Biochemist: The target is the BREX-3 system P-loop-containing protein BrxF: MGIIIKSNMLAAEKDTYRLLVYCSAPSNIRDNAISINTKLAEKLLPLKPSRRTIRLEKCFNEIIDSIPEKSVIKDIDVLFNPDYKIDVFKMLTVSCKRKKFDLIWSGKLEDNSLVYSEEGLPDYHKYEIDCYDIVCVV

The starting minibinder is: MRRRERRRRRRLRRIRNAFIIRGDDDDDDFSDIMVLLEILLSIDSASDFRKAIKKILKLLSRIKDPEKVEKILELLSLIKKEFLEENQ

The predicted pose of the binder on its target:
């Protein structure tokens, strides 16, 4: 389902509603990207901690609704808080089909997987690209 | 530059993970501080860093456990070093 492409193939993929994941982004894309961590934290703080996992997707979608179509987003570390027991890339792909955005990935790309943090740590997550409807750009 | 930023973010994540491991209660103040610490991973300017620290310090004033306050202040000191004063 998911694929890895080089940046010179990017133009063909920008017309799809699949989530583009930049594993290496040039500075002009990175500098113009919309940072999510602060916006999401501001929506979660008013909620009781016990409600944050349930409302996380709604809060994220409210942010996506507030930004332009086809925006590039970055800095989604809040989603990987181990208290939030969600499949982040499943949520991201569903949201992207609803309103298109691209993502700058701050983690690693290893052996056909997107990896957040390090094995053995509480916030470690590994996402096999084949399990998600995504296009990883290298 | 880019390597230094990646190194800083990795160190901040490790600090956050140490905080997660040591904070095992359903304490609302602890959970709020965790959300604020996650903001620090994306901050690139001294102005935004100071705003985030101010919010965290406000939350600390509500915490009555002095051992918890000491752990959080130590964490903030490490984060400040990594973000603003790292010379390596």
């Amino acid at each position: 389902m998911g694929i890895i492409i080089k940046s010179n193939m990017l133009a063909a993929e920008k017309d799809t509603y699949r989530l583009l994941v930049y594993c290496s982004a040039p500075s002009n894309i990175r500098d113009n990207a919309i940072s999510i961590n602060t916006k999401l934290a501001e929506k979660l703080l008013p909620l009781k901690p016990s409600r944050r996992t349930i409302r996380l997707e709604k809060c994220f979608n409210e942010i996506i609704d507030s930004i332009p179509e086809k925006s590039v987003i970055k800095d989604i570390d809040v989603l990987f808080n181990p208290d939030y027991k969600i499949d982040v890339f499943k949520m991201l792909t569903v949201s992207c089909k609803r309103k298109k955005f691209d993502l700058i990935w701050s983690g690693k790309l290893e052996d056909n997987s997107l990896v957040y943090s390090e094995e053995g740590l509480p916030d470690y997550h590994k996402y096999e690209i084949d399990c998600y409807d995504i296009v990883c750009v290298v | 530059m880019r390597r230094r930023e990646r190194r800083r973010r990795r160190r901040l994540r490790r600090i956050r993970n140490a905080f997660i491991i040591r904070g095992d209660d359903d304490d609302d103040d602890f959970s709020d501080i965790m959300v604020l610490l996650e903001i620090l991973l994306s901050i690139d300017s001294a102005s935004d860093f100071r705003k985030a620290i101010k919010k965290i310090l406000k939350l600390l004033s509500r915490i009555k456990d002095p051992e918890k306050v000491e752990k959080i202040l130590e964490l903030l000191s490490l984060i400040k070093k990594e973000f603003l004063e790292e010379n390596q």

Structural biologist: All structures and binding outcomes here are computed, and none has been measured experimentally.

Biochemist: The first round changes the binder from R to H at position 14, D to Q at 32 and I to A at 39. What happens?

Structural biologist: Computed binding goes down sharply, with no reliable pose. Originally, R14 and D32 form salt bridges with target E118 and R52, while I39 rests against target T38 and A41. Losing charge pairs and hydrophobic bulk together may be too much.

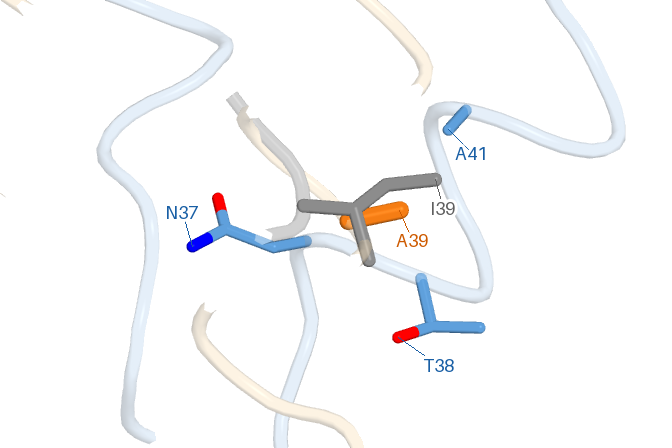
Binder I to A at position 39 near target N37, T38 and A41, with old side chains gray, new ones orange and target residues blue. In every panel, a dashed line is a polar contact in that particular model; the discussion ignores those that don't recur across predictions.

Biochemist: Next come R to Q at position 9, D to A at 28, L to V at 41 and K to Q at 55.

Structural biologist: That is predicted to bind far worse, and its placement is uncertain. Glutamine cannot keep R9's salt bridge to target D75, and shorter side chains may miss target P49 and D77, which D28 and L41 touch. K55 only grazes target E42.

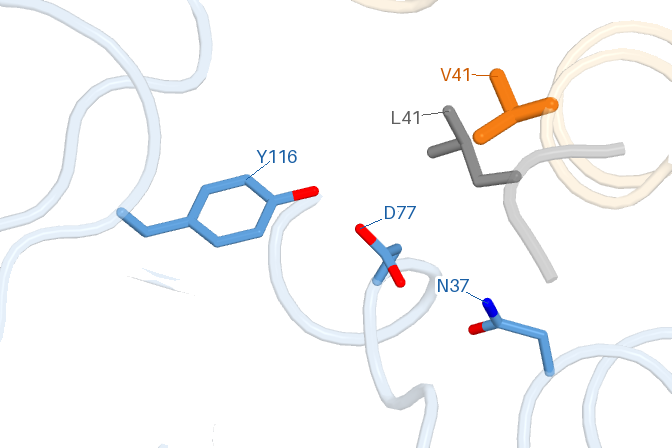
Binder L to V at position 41, overlaid on the earlier pose near target N37, D77 and Y116.

Biochemist: What about N to E at position 17, V to E at 35, I to N at 39 and L to H at 41?

Structural biologist: Strongly deleterious in the prediction, without a dependable pose. N17 hydrogen-bonds to target D123, which could repel a glutamate. The other substitutions make the binder's second helix more polar, including where it covers target A41 and L45.

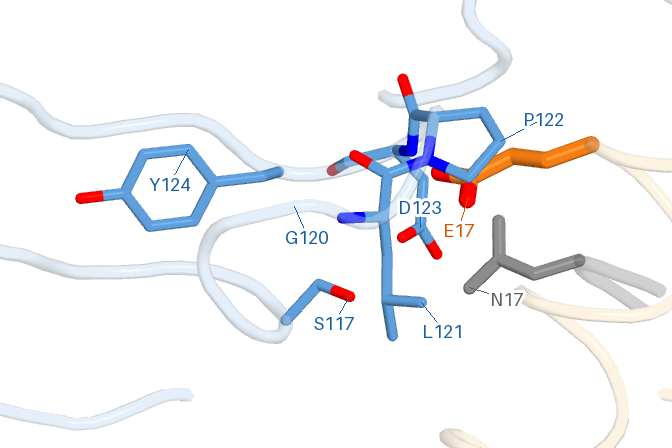
Binder N to E at position 17, overlaid on the earlier pose near target P122 and D123.

Biochemist: And R to N at position 10, M to E at 34 and E to L at 38?

Structural biologist: Computed binding is about unchanged, so the starting design remains our template, the best so far. L38 gives up glutamate's hydrogen bond to target N81 but lies against target D77 and V78. Binder E34 now hydrogen-bonds to N81, perhaps compensating. Position 10 makes no lasting contact either way.

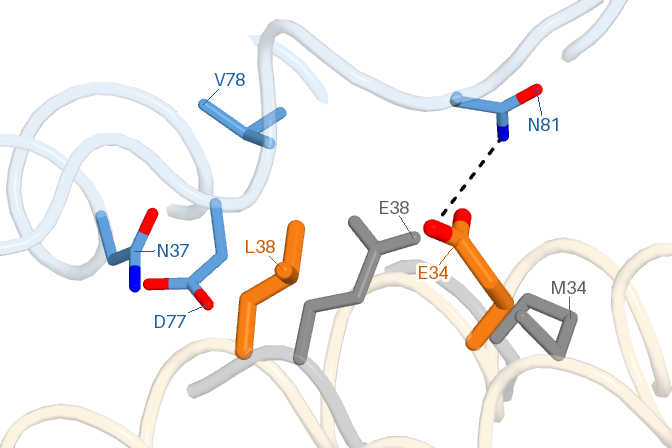
Binder E to L at position 38 and M to E at 34, with target D77, V78 and N81.

Biochemist: Then R to S at position 14, R to H at 16 and L to M at 41?

Structural biologist: The design comes out far behind in the prediction, with no trustworthy pose. Template R14 pairs with target E118, and R16 binds target Y116 and D123. Removing both arginines plausibly loosens the first helix; the methionine's effect near target D77 cannot be separated out.

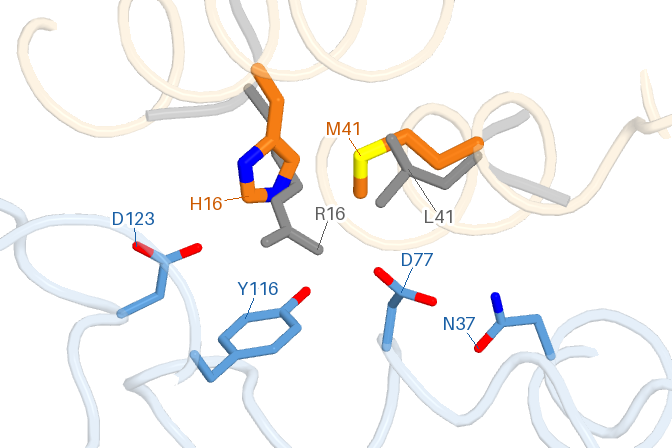
Binder R to H at position 16 and L to M at 41, with target D77, Y116 and D123.

Biochemist: How about R to N at position 9, S to T at 31 and D to S at 32?

Structural biologist: Computed binding falls steeply, and the docking is unresolved. The template's salt bridges from R9 to target D75 and D32 to target R52 are no longer possible, and threonine adds a branch beside target P49. No single substitution can be blamed.

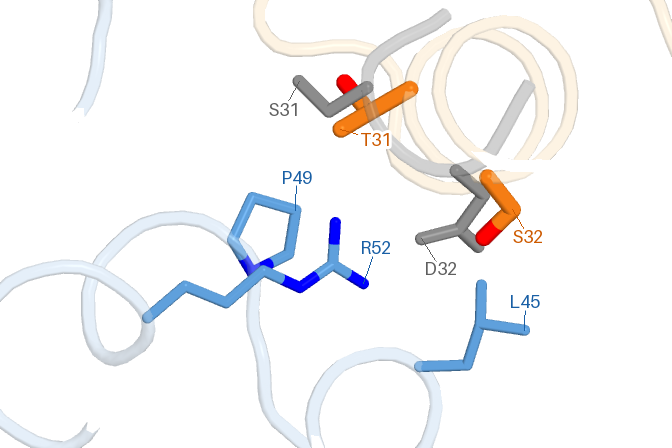
Binder D to S at position 32 and S to T at 31, overlaid on the earlier pose near target L45, P49 and R52.

Biochemist: Suppose we take S to Y at position 31, E to W at 38, L to K at 41 and S to R at 42.

Structural biologist: It is predicted to bind much worse, and no convincing pose emerges. The original residues sit against target P49, V78, D77 and D75, respectively. All the replacements are longer or bulkier, so crowding is a possibility.

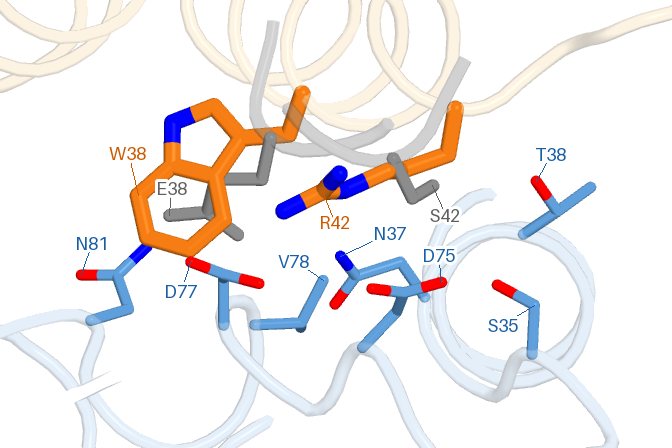
Binder E to W at position 38 and S to R at 42, with target D75, D77, V78 and N81.

Biochemist: What follows from D to E at position 32, S to G at 42 and K to Y at 55?

Structural biologist: A large drop in computed binding, again with uncertain placement. Glutamate retains the charge that pairs with target R52 but changes its reach. Glycine removes the side chain beside target D75 and may weaken the helix. The old contacts don't settle the cause.

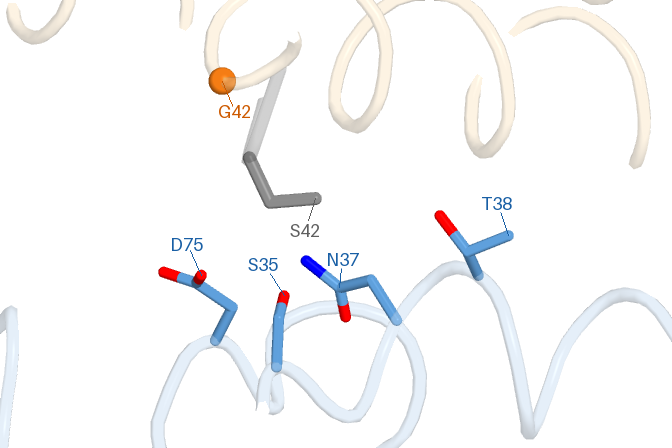
Binder S to G at position 42, overlaid on the earlier pose near target N37, T38 and D75.

Biochemist: Now F to N at position 19, E to F at 38 and I to V at 39.

Structural biologist: Computed binding goes up greatly, and this becomes the template. Where E38 reaches target V78 and N81, F38 spreads across D77, V78, F80, N81 and P82, suggesting that this patch suits an aromatic ring. V39 trades target A41 for N37 and keeps T38, while position 19 has no consistent contact. The pose shifts, breaking the binder's R9 salt bridge and its R16 and N17 hydrogen bonds. Credit belongs to the combination.

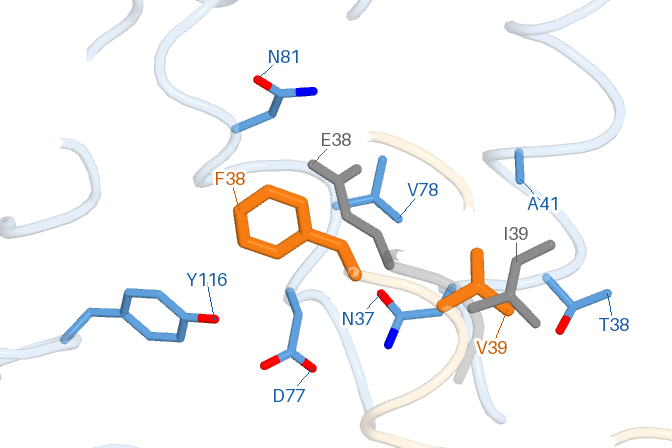
Binder E to F at position 38 and I to V at 39, with target N37, T38, D77, V78 and N81.

Biochemist: From there, R to N at position 22, V to N at 35, F to R at 38 and L to F at 41?

Structural biologist: This is predicted to be highly deleterious, and the binder finds no reliable position. R22 only brushes target D83. Likelier causes are replacing the ring over target V78 and P82 with a charge, and putting a polar amide against target A41 and L45.

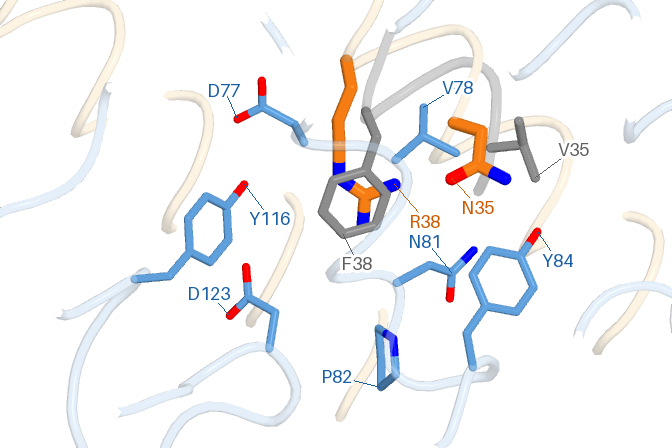
Binder F to R at position 38 and V to N at 35, overlaid on the earlier pose near target V78, N81 and P82.

Biochemist: What of R to Q at position 22, D to E at 28 and L to M at 36?

Structural biologist: Neutral in the prediction, so the template stays. Q22 remains peripheral, E28 still meets target P49, and M36 still covers target L45. Similar chemistry appears to preserve those contacts.

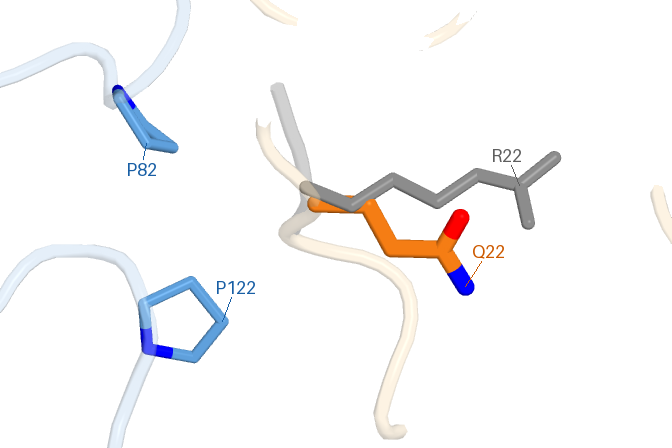
Binder R to Q at position 22, with target P82 and P122.

Biochemist: Next, G to H at position 23, D to S at 32 and M to K at 34.

Structural biologist: It is predicted to bind better and becomes the template. M34 only skims target N81, whereas K34 forms a salt bridge with target D83. S32 swaps the salt bridge to target R52 for a hydrogen bond, and H23 lightly touches target K85. The new charge pair may help; serine at 32, also present in round six, is evidently acceptable here.

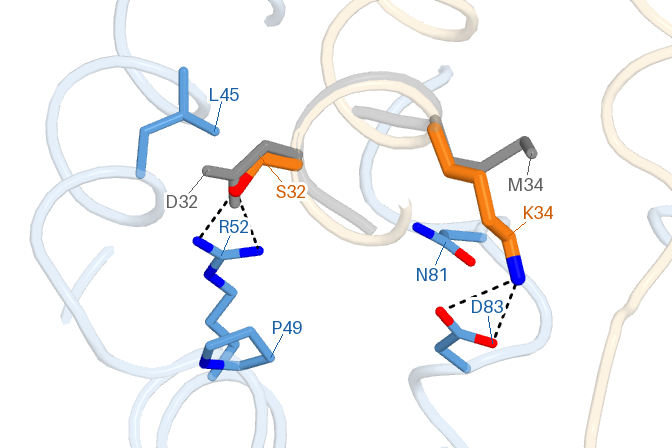
Binder D to S at position 32 and M to K at 34, with target R52, N81 and D83.

Biochemist: And R to L at position 16, S to D at 31, V to A at 35 and F to L at 38?

Structural biologist: Computed binding goes down a long way. L16 loses the salt bridge to target D123, and D31 brings negative charge near target D83. Binder A35 hardly reaches target L45 and V78, while L38 keeps only V78 and N81 from the ring's patch. Both packing and electrostatics seem to suffer.

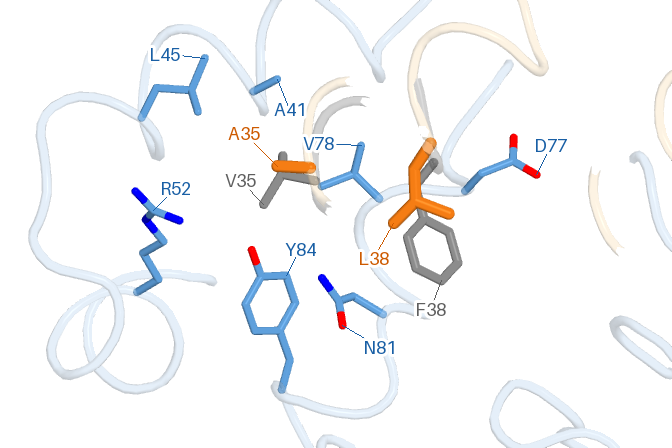
Binder F to L at position 38 and V to A at 35, with target A41, L45, V78 and N81.

Biochemist: How do R to K at position 16, S to N at 31 and K to E at 34 fare?

Structural biologist: They come out far behind in the prediction. K16 still touches target L121 but, despite its charge, loses the bridge to target D123. E34 faces target D83 with like charge. Those changes apparently outweigh N31's new hydrogen bonds to target R52 and D83.

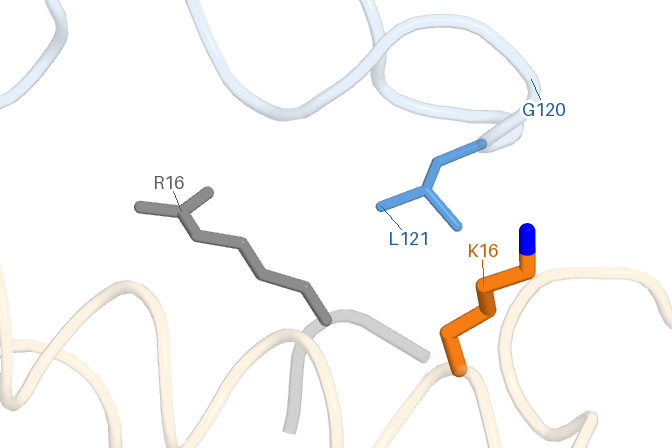
Binder R to K at position 16 near target G120 and L121, with the old binder overlaid on the new pose.

Biochemist: Take I to M at position 20, I to D at 21, F to M at 38 and S to I at 42.

Structural biologist: Predicted binding is far worse, with no credible pose. Template I21 lies against target P82 and P122, an unlikely home for a carboxylate. The ring at 38 also goes, as does the hydroxyl of S42, which hydrogen-bonds to target N37.

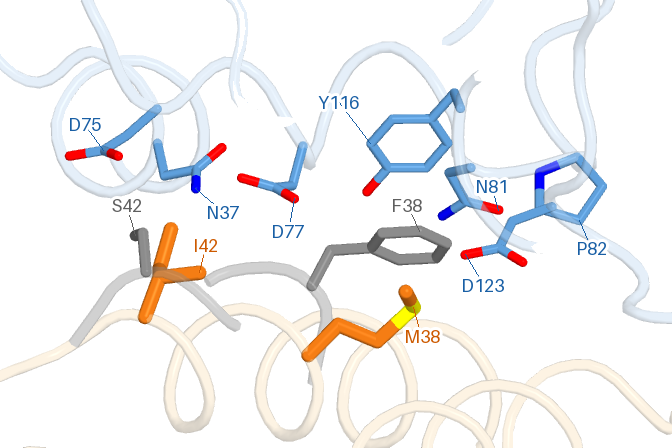
Binder F to M at position 38 and S to I at 42, overlaid on the earlier pose near target N37, D75, D77 and P82.

Biochemist: What about R to F at position 16, F to E at 38 and L to F at 41?

Structural biologist: The prediction puts it far behind. F16 and F41 lose steady contact with the target, and E38 keeps only target D77 from the ring's broad footprint. Binder R13 gains a salt bridge to D77, seemingly too little to compensate.

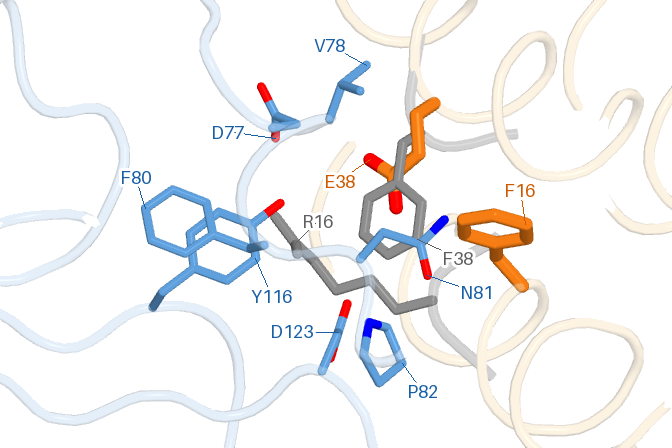
Binder F to E at position 38 and R to F at 16, with target D77, V78, P82 and D123.

Biochemist: Then R to S at position 13, I to P at 21 and V to T at 35?

Structural biologist: Computed binding drops sharply. Position 13 has no stable contact before or after, but P21 loses isoleucine's hold on target P82 and P122. T35 keeps valine's packing and adds hydrogen bonds to target N81 and Y84. Proline may distort the binder loop, or the hydroxyl may be costly to bury.

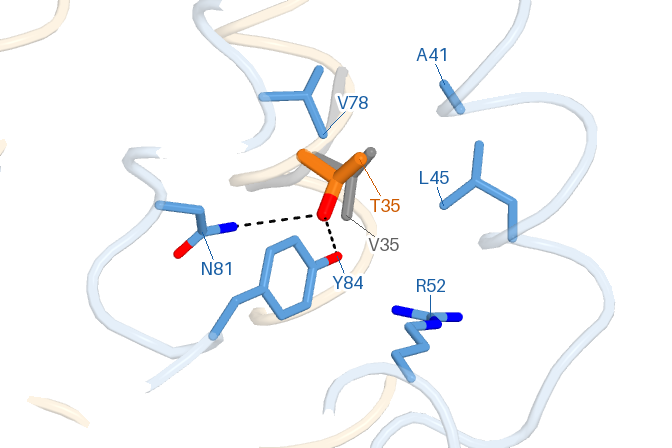
Binder V to T at position 35, with target A41, L45, V78, N81 and Y84.

Biochemist: And N to L at position 19, I to V at 20, L to M at 41 and K to R at 55?

Structural biologist: That is predicted to be beneficial and becomes the template. Positions 19 and 20 go from little or no contact to L19 resting against target D123 and V20 against target P122, which binder I21 releases. M41 keeps target D77, and R55 just grazes target L45. Closer packing by the first helix may explain the gain.

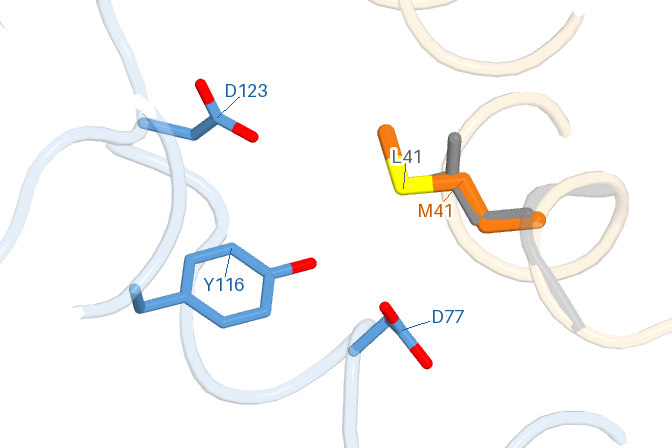
Binder L to M at position 41, with target D77, Y116 and D123.

Biochemist: Which design is best overall?

Structural biologist: That one, combining rounds nine, twelve and eighteen. It is predicted to bind far better than the start, through a confidently modelled interface: MRRRERRRRRRLRRIRNALVIRHDDDDDDFSSIKVLLFVLMSIDSASDFRKAIKRILKLLSRIKDPEKVEKILELLSLIKKEFLEENQ

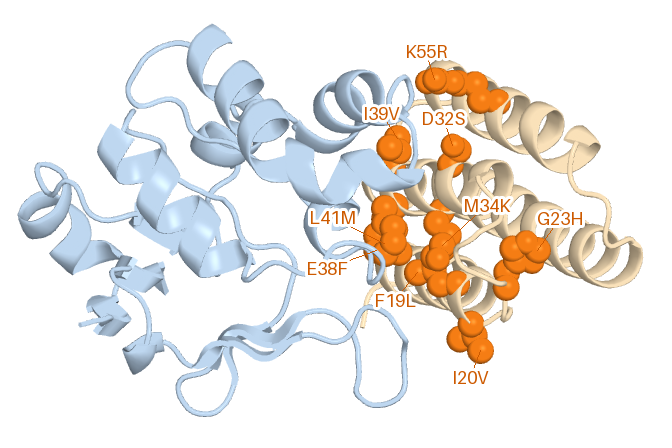
The final complex, with the target pale blue, the binder pale orange and side chains differing from the start as orange spheres.

Biochemist: So what does this target want from a binder?

Structural biologist: The predictions favor a hydrophobic face on the second helix: F38 over the target's D77 to P82 stretch, V35 and L36 against target L45, and V39 and M41 alongside. Around it, they favor K34 paired with target D83, and small serines at 32 and 42 hydrogen-bonding to target R52 and N37. On the first helix, R16 reaches target Y116, S117 and D123, R13 pairs with target E118, and nonpolar L19 and V20 cover target D123 and P122.

Since substitutions always come in groups, the cautions are inferences: avoid replacing F38 or R16, making position 35 smaller or polar, putting aspartate or proline at 21, and placing acidic side chains near target D83.